Mutational analysis of an antibody Fv designed against CheW

The chosen site on CheW, a chemotaxis coupling protein from Bacillota, posed a problem of mixed chemistry. Aliphatic side chains and exposed backbone lay among arginines and lysines, so a binder had to cover nonpolar surface without leaving charges or hydrogen-bonding groups unpartnered.

Target sequence: MSVQLVVFALGTDEYGIDISTINGILRAKKFKIQSLPDTDKSIEGIINLRGQINYIFNLRTKFNLVKKEFLEESKFIMLNVNGSTTGCIVDEVTDIVKLDDQDIQLAPEFINTCSSSYITGIGKLEDRMIIILDPQKIFAKEINLIE

Starting Fv: VH: QVQLQQSGPGLVKPSGTLSLTCAVSGASSSGNYTDSWVRQSPGRGLEWIGGIDSSGTTNYSPSLKSRVTMSVDQPKNQFSLHLTSVTAADTAVYYCARGNVVITYWGQGTLVTVSS VL: DIQLTQSPSSLSVSVGDRVTITCRASQAIDDFFAWYQQKPGKAPKLLLYAVDVKQSGVPSRFSGSGSGTDFTLTISSLQPEDFATYYCQHDYGKTFFGGGTKVEIK

Backbone model:
Amino acid sequence: MSVQLVVFALGTDEYGIDISTINGILRAKKFKIQSLPDTDKSIEGIINLRGQINYIFNLRTKFNLVKKEFLEESKFIMLNVNGSTTGCIVDEVTDIVKLDDQDIQLAPEFINTCSSSYITGIGKLEDRMIIILDPQKIFAKEINLIE
Amino acid sequence: QVQLQQSGPGLVKPSGTLSLTCAVSGASSSGNYTDSWVRQSPGRGLEWIGGIDSSGTTNYSPSLKSRVTMSVDQPKNQFSLHLTSVTAADTAVYYCARGNVVITYWGQGTLVTVSS
Amino acid sequence: DIQLTQSPSSLSVSVGDRVTITCRASQAIDDFFAWYQQKPGKAPKLLLYAVDVKQSGVPSRFSGSGSGTDFTLTISSLQPEDFATYYCQHDYGKTFFGGGTKVEIK
């Protein structure tokens, strides 16, 4: 069994999301993100993509990481989460990789019992380690608030 | 690993129907996928024929849509192309493909010749 | 419908040359844009996606750029394995391919 991941960076750490949950990858610099008043801090704002409103989440805020100014190479990763049109902004998309089961170490039990239950495993690719995320779990609370 | 295996006749008579099948192995049926057919006439470029997404929605090339039908056989994990009323202009190498953000899996290609 | 016009249609070049391939869209398009490499007798292979993101295993000599109607694939120093035909592609519910650019040895 293999999985294909879109690999992206937040700072020096790499993360991966199953490509089957992704609707597209876009250069963030081409969009104006309109902030929304009185919303969850992990919601960066909204964009207009092909005439439709899409919510943009900030993964650094979601992961309690140091907030950072957006970069020239920043990307939106657009997601299909329960039919909602959402996306997240990341520092860089570095790769699309194929990993087999032997390349993936499942998340330790203590992670599954913590608030970070959206981590499914660690992918190993040569000298890189990729934190594999479940987008359905990352934004579950925020999507419920929007609906 | 995901593999796309094509089958179908390589010779079709004018006015006949071109029929090809693509068998998908090593893949989960869950998630966002689009299964598609792309052709390439001898010495020419790639031409998208149509696609069917994971929800069953079809989209066809505007120039071909009056003659093209795609179908899915879910128990066999196969999808098929039917192109009717063929002419010599339909002679091409036909590829099946699967992707989501981009096309990452391609079949081996089948040369189909339309000749009397 | 979107039409993609690649130029040039063919190139005759030497190993080490800088190669530039242009893809022009009939109207402004977004970043659902990719480049494929195809060698004779083989299916196309993904090279770049989202305009400027390299697929795994693609050498650093390949780069992509552009926006709106004009997009470019650049090979900074051509290698023997780079002789192939290159296609641009845009996806908007339907898929559109460019006419291709054949890169041949001089």

Residues are numbered sequentially along each chain; H: and L: mark the binder's heavy and light chains, and target residues carry no prefix. All structures and outcomes were computed, and none was confirmed by experiment. Each variant was compared with its parent, the best design up to that point.

(1) The first variant combined H:N100S with L:D31L. H:Asn100 had hydrogen-bonded to the backbone of Ile19 and Ile22, while L:Asp31 lay against Leu26 and engaged Arg27 through both a salt bridge and a backbone hydrogen bond. The pair was predicted to be strongly deleterious, and the complex could not be modelled reliably. Serine has less reach and leucine cannot pair with arginine, so either mutation may have been responsible.

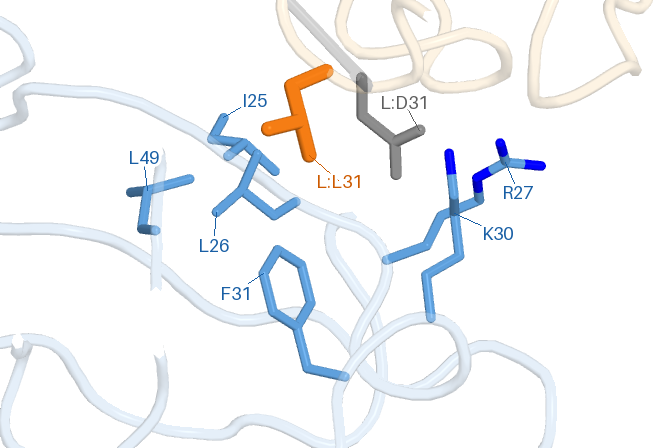
L:D31L overlaid on the parent's pose near Leu26, Arg27 and Lys30, with the old side chain gray, the new one orange and target residues blue. These views use one predicted model apiece and draw its polar contacts as dashes; the text goes by what most predictions agree on, which may be fewer bonds.

(2) L:I29L altered a residue with no stable target contact, and L:D31A accompanied it, removing the carboxylate paired with Arg27. Together they were predicted to be highly deleterious. No dependable binding geometry emerged. The missing acid was the likelier cause, although a change in loop shape from L:Leu29 could not be excluded.

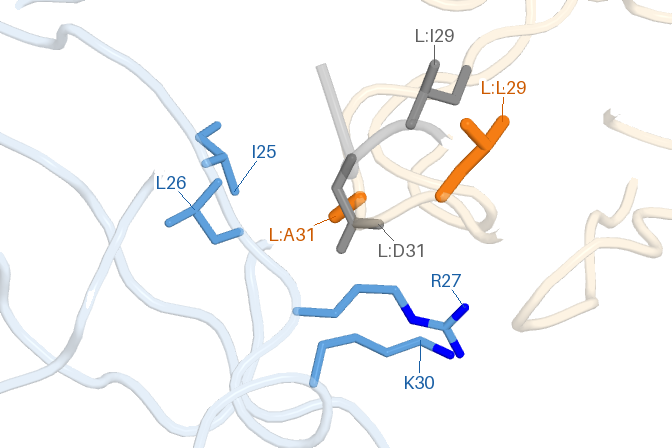
L:D31A and L:I29L near Ile25, Leu26, Arg27 and Lys30.

(3) H:N32Y replaced an asparagine that hydrogen-bonded to Asn23 and Asn80 and, backbone to backbone, to Ser20. The predicted effect was severely deleterious, leaving the Fv's placement uncertain. A large ring probably could not be accommodated where the small amide had sat.

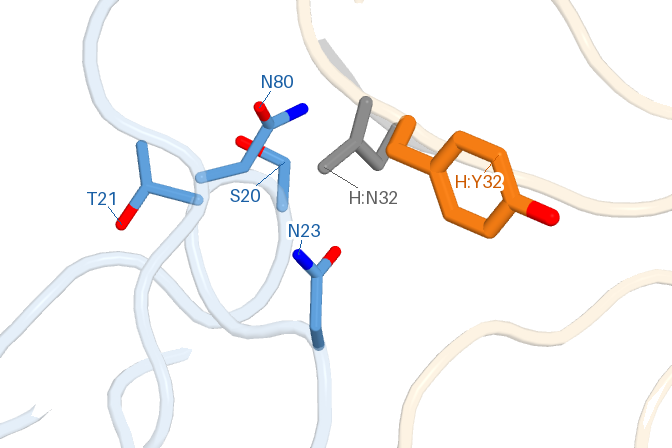
H:N32Y with Ser20, Thr21, Asn23 and Asn80.

(4) L:D30N neutralized the aspartate that formed a salt bridge with Arg50. This was predicted to be deleterious. The asparagine only grazed Leu49 and Arg50, and both L:Phe32 and L:Asp91 lost their contacts with that arginine, although H:Val101 gained one with Ile25. The charge apparently held Arg50 in position for neighbouring binder residues.

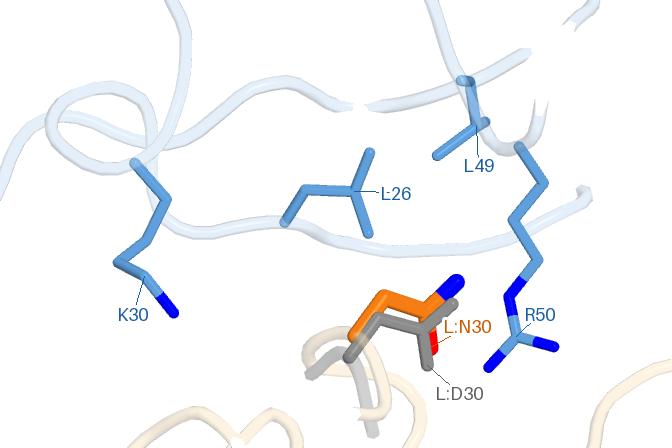
L:D30N with Leu26, Leu49 and Arg50.

(5) L:F32L exchanged the aromatic ring resting on Gly24, Leu26 and Arg50 for a branched side chain. The mutation was predicted to be strongly deleterious, and no credible complex was obtained. Hydrophobicity alone seemed insufficient: a flat ring can cover a glycine and lie along an arginine in a way that leucine cannot.

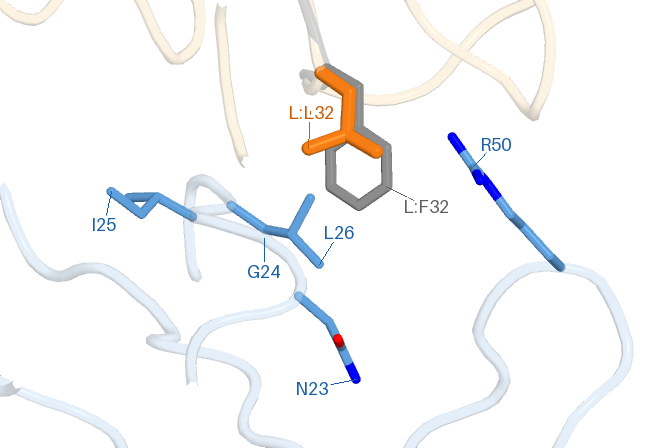
L:F32L with Gly24, Leu26 and Arg50.

(6) L:Q55N shortened a glutamine that made only glancing contact with Gln4, Asp95 and Ile96. The change was predicted to be beneficial, and this variant became the parent. L:Asn55 remained at the margin of Gln4 and Ile96, while H:Val101 gained contact with Asn23. These small differences did not clearly explain the improvement.

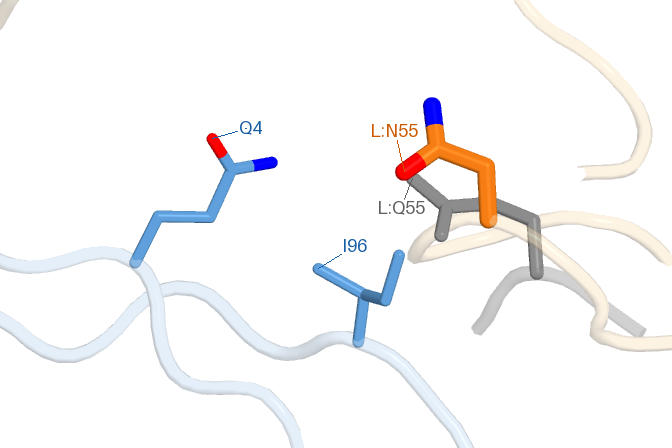
L:Q55N with Gln4 and Ile96.

(7) L:D31W placed an indole where the aspartate, in the new parent, touched Leu26 and formed salt bridges with Arg27 and Lys30. A strongly deleterious effect was predicted, with no trustworthy arrangement of the complex. Tryptophan supplied neither the charge nor the compactness that this basic patch appeared to require.

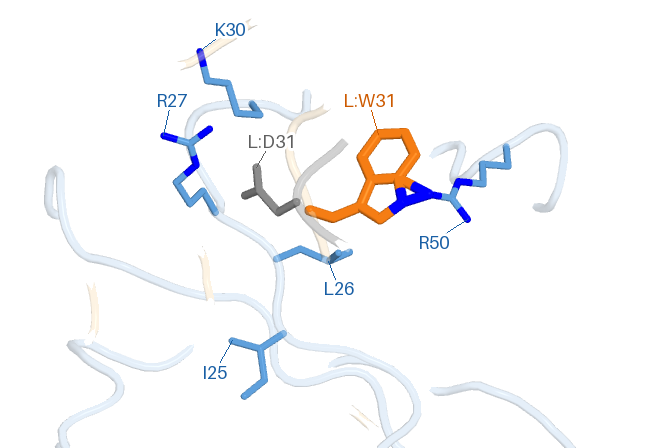
L:D31W with Leu26, Arg27 and Lys30.

(8) H:T104V was paired with L:Y92Q; the threonine had only brushed Gln4, and the tyrosine had rested against Arg50. The combination was predicted to be beneficial, and both mutations were carried forward. H:Val104 met Ile19, and L:Gln92 kept the Arg50 contact. L:Tyr49 also reached Ile19, and L:Val53 reached Asp95 and Ile96, while the H:Asn32–Ser20 bond and the L:Val51–Arg27 contact disappeared. Replacing a hydroxyl with a methyl plausibly suited Ile19, but neither mutation was tested alone.

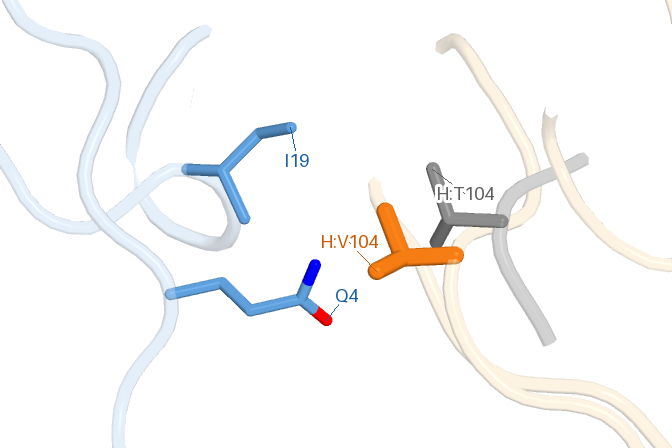
H:T104V with Gln4 and Ile19.

(9) L:Q92D introduced an acid in place of the glutamine lying against Arg50. It was predicted to be neutral, and the parent was retained. The aspartate scarcely reached Arg50 and formed no salt bridge, while H:Gln1 gained a backbone hydrogen bond to Ser2. Proximity to an arginine was evidently not enough to make a negative charge useful.

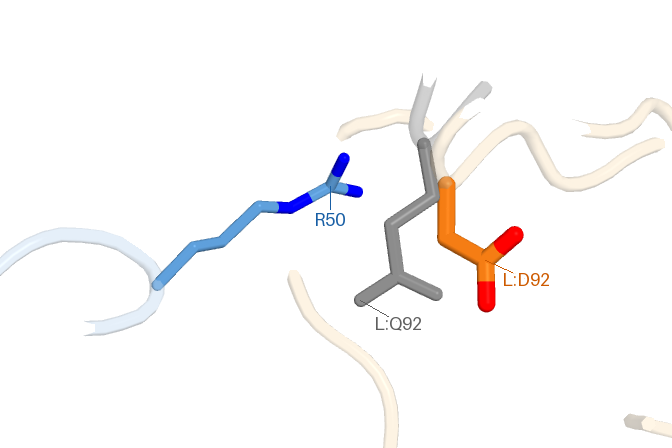
L:Q92D with Arg50.

(10) L:Y49F and L:A50V together altered a tyrosine contacting Ile19, Ile25 and Ile96 and an alanine contacting Ile25. The prediction for the pair was deleterious. L:Phe49 now lay against Val93, Asp95 and Ile96, and L:Val50 against Ile25, Leu26 and Lys75, while L:Val53 lost Asp95 and Ile96. Added bulk or the missing hydroxyl may have rearranged a well-fitted surface, but their effects could not be separated.

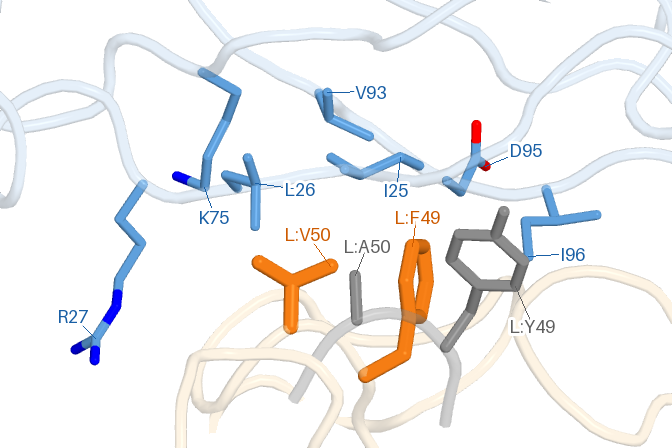
L:Y49F and L:A50V with Ile25, Lys75, Val93 and Ile96.

(11) L:D31E lengthened by one methylene the acid that touched Leu26 and bound both the side chain and backbone of Arg27. This mutation was predicted to be strongly deleterious. Glutamate kept the salt bridge but lost the backbone hydrogen bond and the close packing, and L:Asn55 lost a hydrogen bond to Gln4. Aspartate's short reach thus seemed to matter alongside its charge.

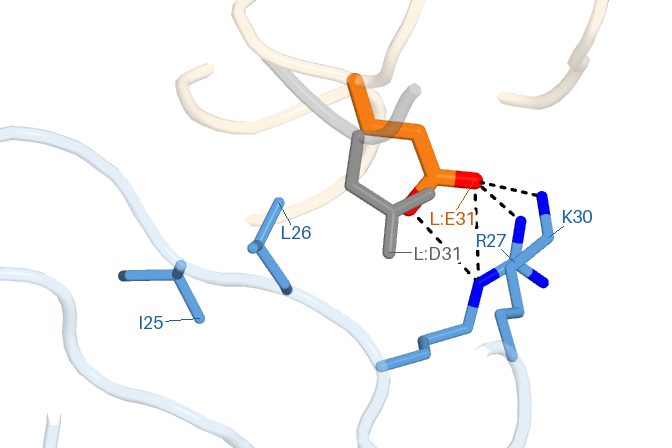
L:D31E with Leu26, Arg27 and Lys30.

(12) L:N55L substituted a nonpolar residue of similar size for the amide that, in this parent, hydrogen-bonded to Gln4. A deleterious effect was predicted. Leucine settled against Ile96, but the H:Tyr105–Gln4 hydrogen bond, the L:Asp52–Lys75 salt bridge and the packing of L:Asp31 against Arg27 were lost. A short polar group probably suited this edge better than extra hydrophobic contact.

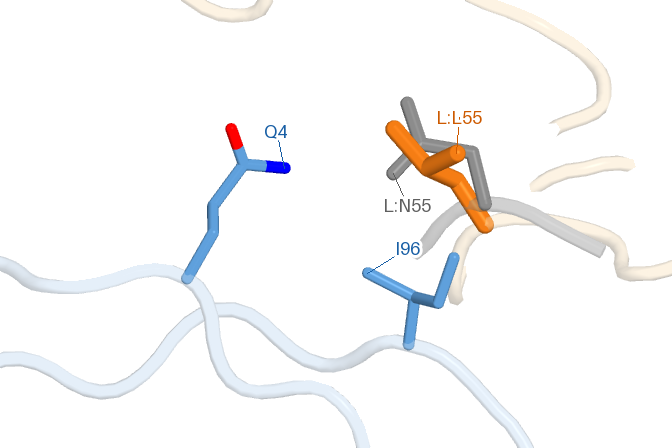
L:N55L with Gln4 and Ile96.

(13) H:Y105R replaced a tyrosine that both leaned on Gln4 and hydrogen-bonded to it. The variant was predicted to be deleterious. Arginine preserved a hydrogen bond but not the packing, and the L:Asp52–Lys75 salt bridge was lost, suggesting that the ring provided support a flexible cation could not.

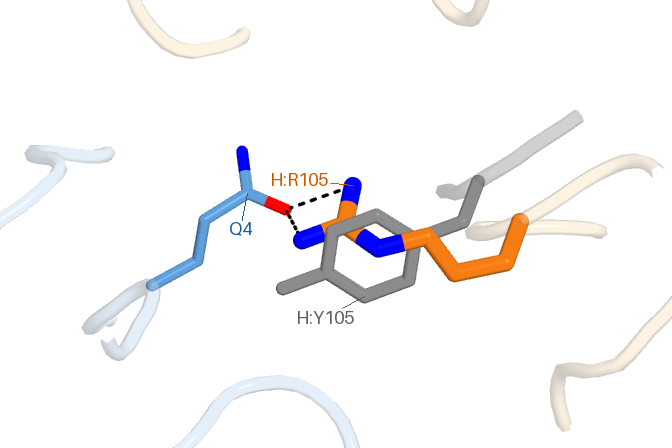
H:Y105R with Gln4.

(14) L:D30S put a small hydroxyl in place of the carboxylate paired with Arg50. Its predicted effect was strongly deleterious, and the Fv could not be placed with confidence. Serine gave up both the charge and the shape of aspartate, which may explain why it cost more than asparagine had.

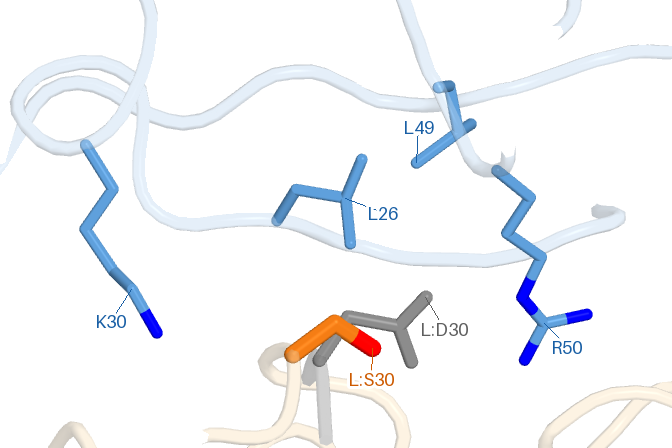
L:D30S with Leu26, Leu49 and Arg50.

(15) L:V53L enlarged a side chain lying on Val93, Asp95 and Ile96. This was predicted to be beneficial and gave the next parent. Leucine touched the same residues, perhaps filling the space over them more completely. Elsewhere, L:Asp30 gained contact with Leu26 and H:Gln1 bonded to Ser2, while the H:Asn100–Ile22 and H:Tyr105–Gln4 hydrogen bonds and some L:Asp31 packing were lost, so the explanation remained tentative.

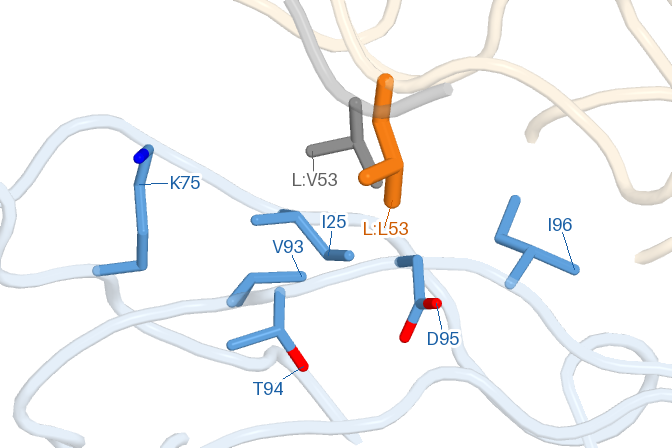
L:V53L with Val93, Asp95 and Ile96.

(16) H:V102P changed a CDR-H3 valine that had no consistent target contact. The mutation was predicted to be beneficial and was kept. Proline met Ile19, H:Tyr33 reached Ser20, and the backbones of H:Val2 and H:Gly26 bonded to Ser2, while H:Gln1 lost its bonds to Ser2 and Lys98, and H:Asn100 lost one to Asn23. The ring may have stiffened the loop while presenting nonpolar surface to Ile19.

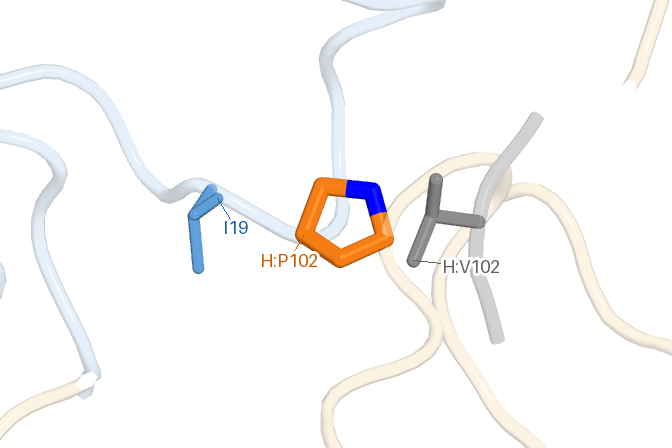
H:V102P with Ile19.

This last variant was the best overall, carrying H:V102P, H:T104V, L:V53L, L:Q55N and L:Y92Q. It was predicted to be far better than the starting Fv, and its interface was modelled with confidence.

Final Fv: VH: QVQLQQSGPGLVKPSGTLSLTCAVSGASSSGNYTDSWVRQSPGRGLEWIGGIDSSGTTNYSPSLKSRVTMSVDQPKNQFSLHLTSVTAADTAVYYCARGNVPIVYWGQGTLVTVSS VL: DIQLTQSPSSLSVSVGDRVTITCRASQAIDDFFAWYQQKPGKAPKLLLYAVDLKNSGVPSRFSGSGSGTDFTLTISSLQPEDFATYYCQHDQGKTFFGGGTKVEIK

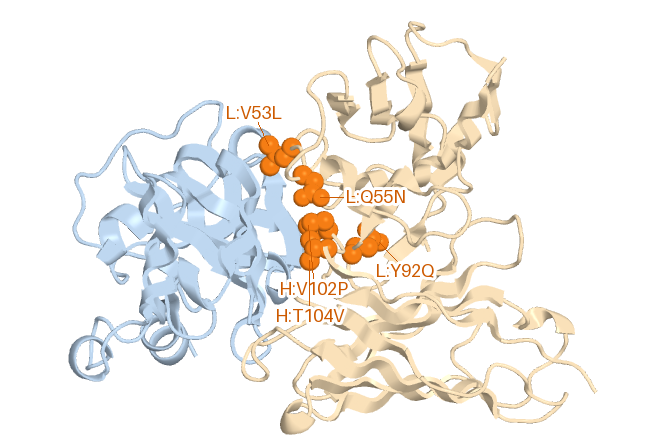
The final complex, with CheW pale blue, the Fv pale orange and side chains that differ from the start as orange spheres.

The predictions favored, above all, an intact CDR-L1: aspartate at L:31 for the side chain and backbone of Arg27, aspartate at L:30 for Arg50, and phenylalanine at L:32 over Gly24 and Leu26. Around this core they favored nonpolar side chains of suitable size, with leucine at L:53 against Val93, and proline at H:102 and probably valine at H:104 against Ile19. Near Gln4, asparagine was preferred at L:55 and tyrosine at H:105, whereas L:92 accepted glutamine or aspartate about equally.

The predictions argued against neutralizing either CDR-L1 aspartate, lengthening the one at L:31, removing the ring at L:32 or H:105, and placing tyrosine at H:32 or leucine at L:55. Less certainly, since these positions were changed only in pairs, they supported keeping H:Asn100 beside the target backbone and L:Tyr49 and L:Ala50 over Ile25.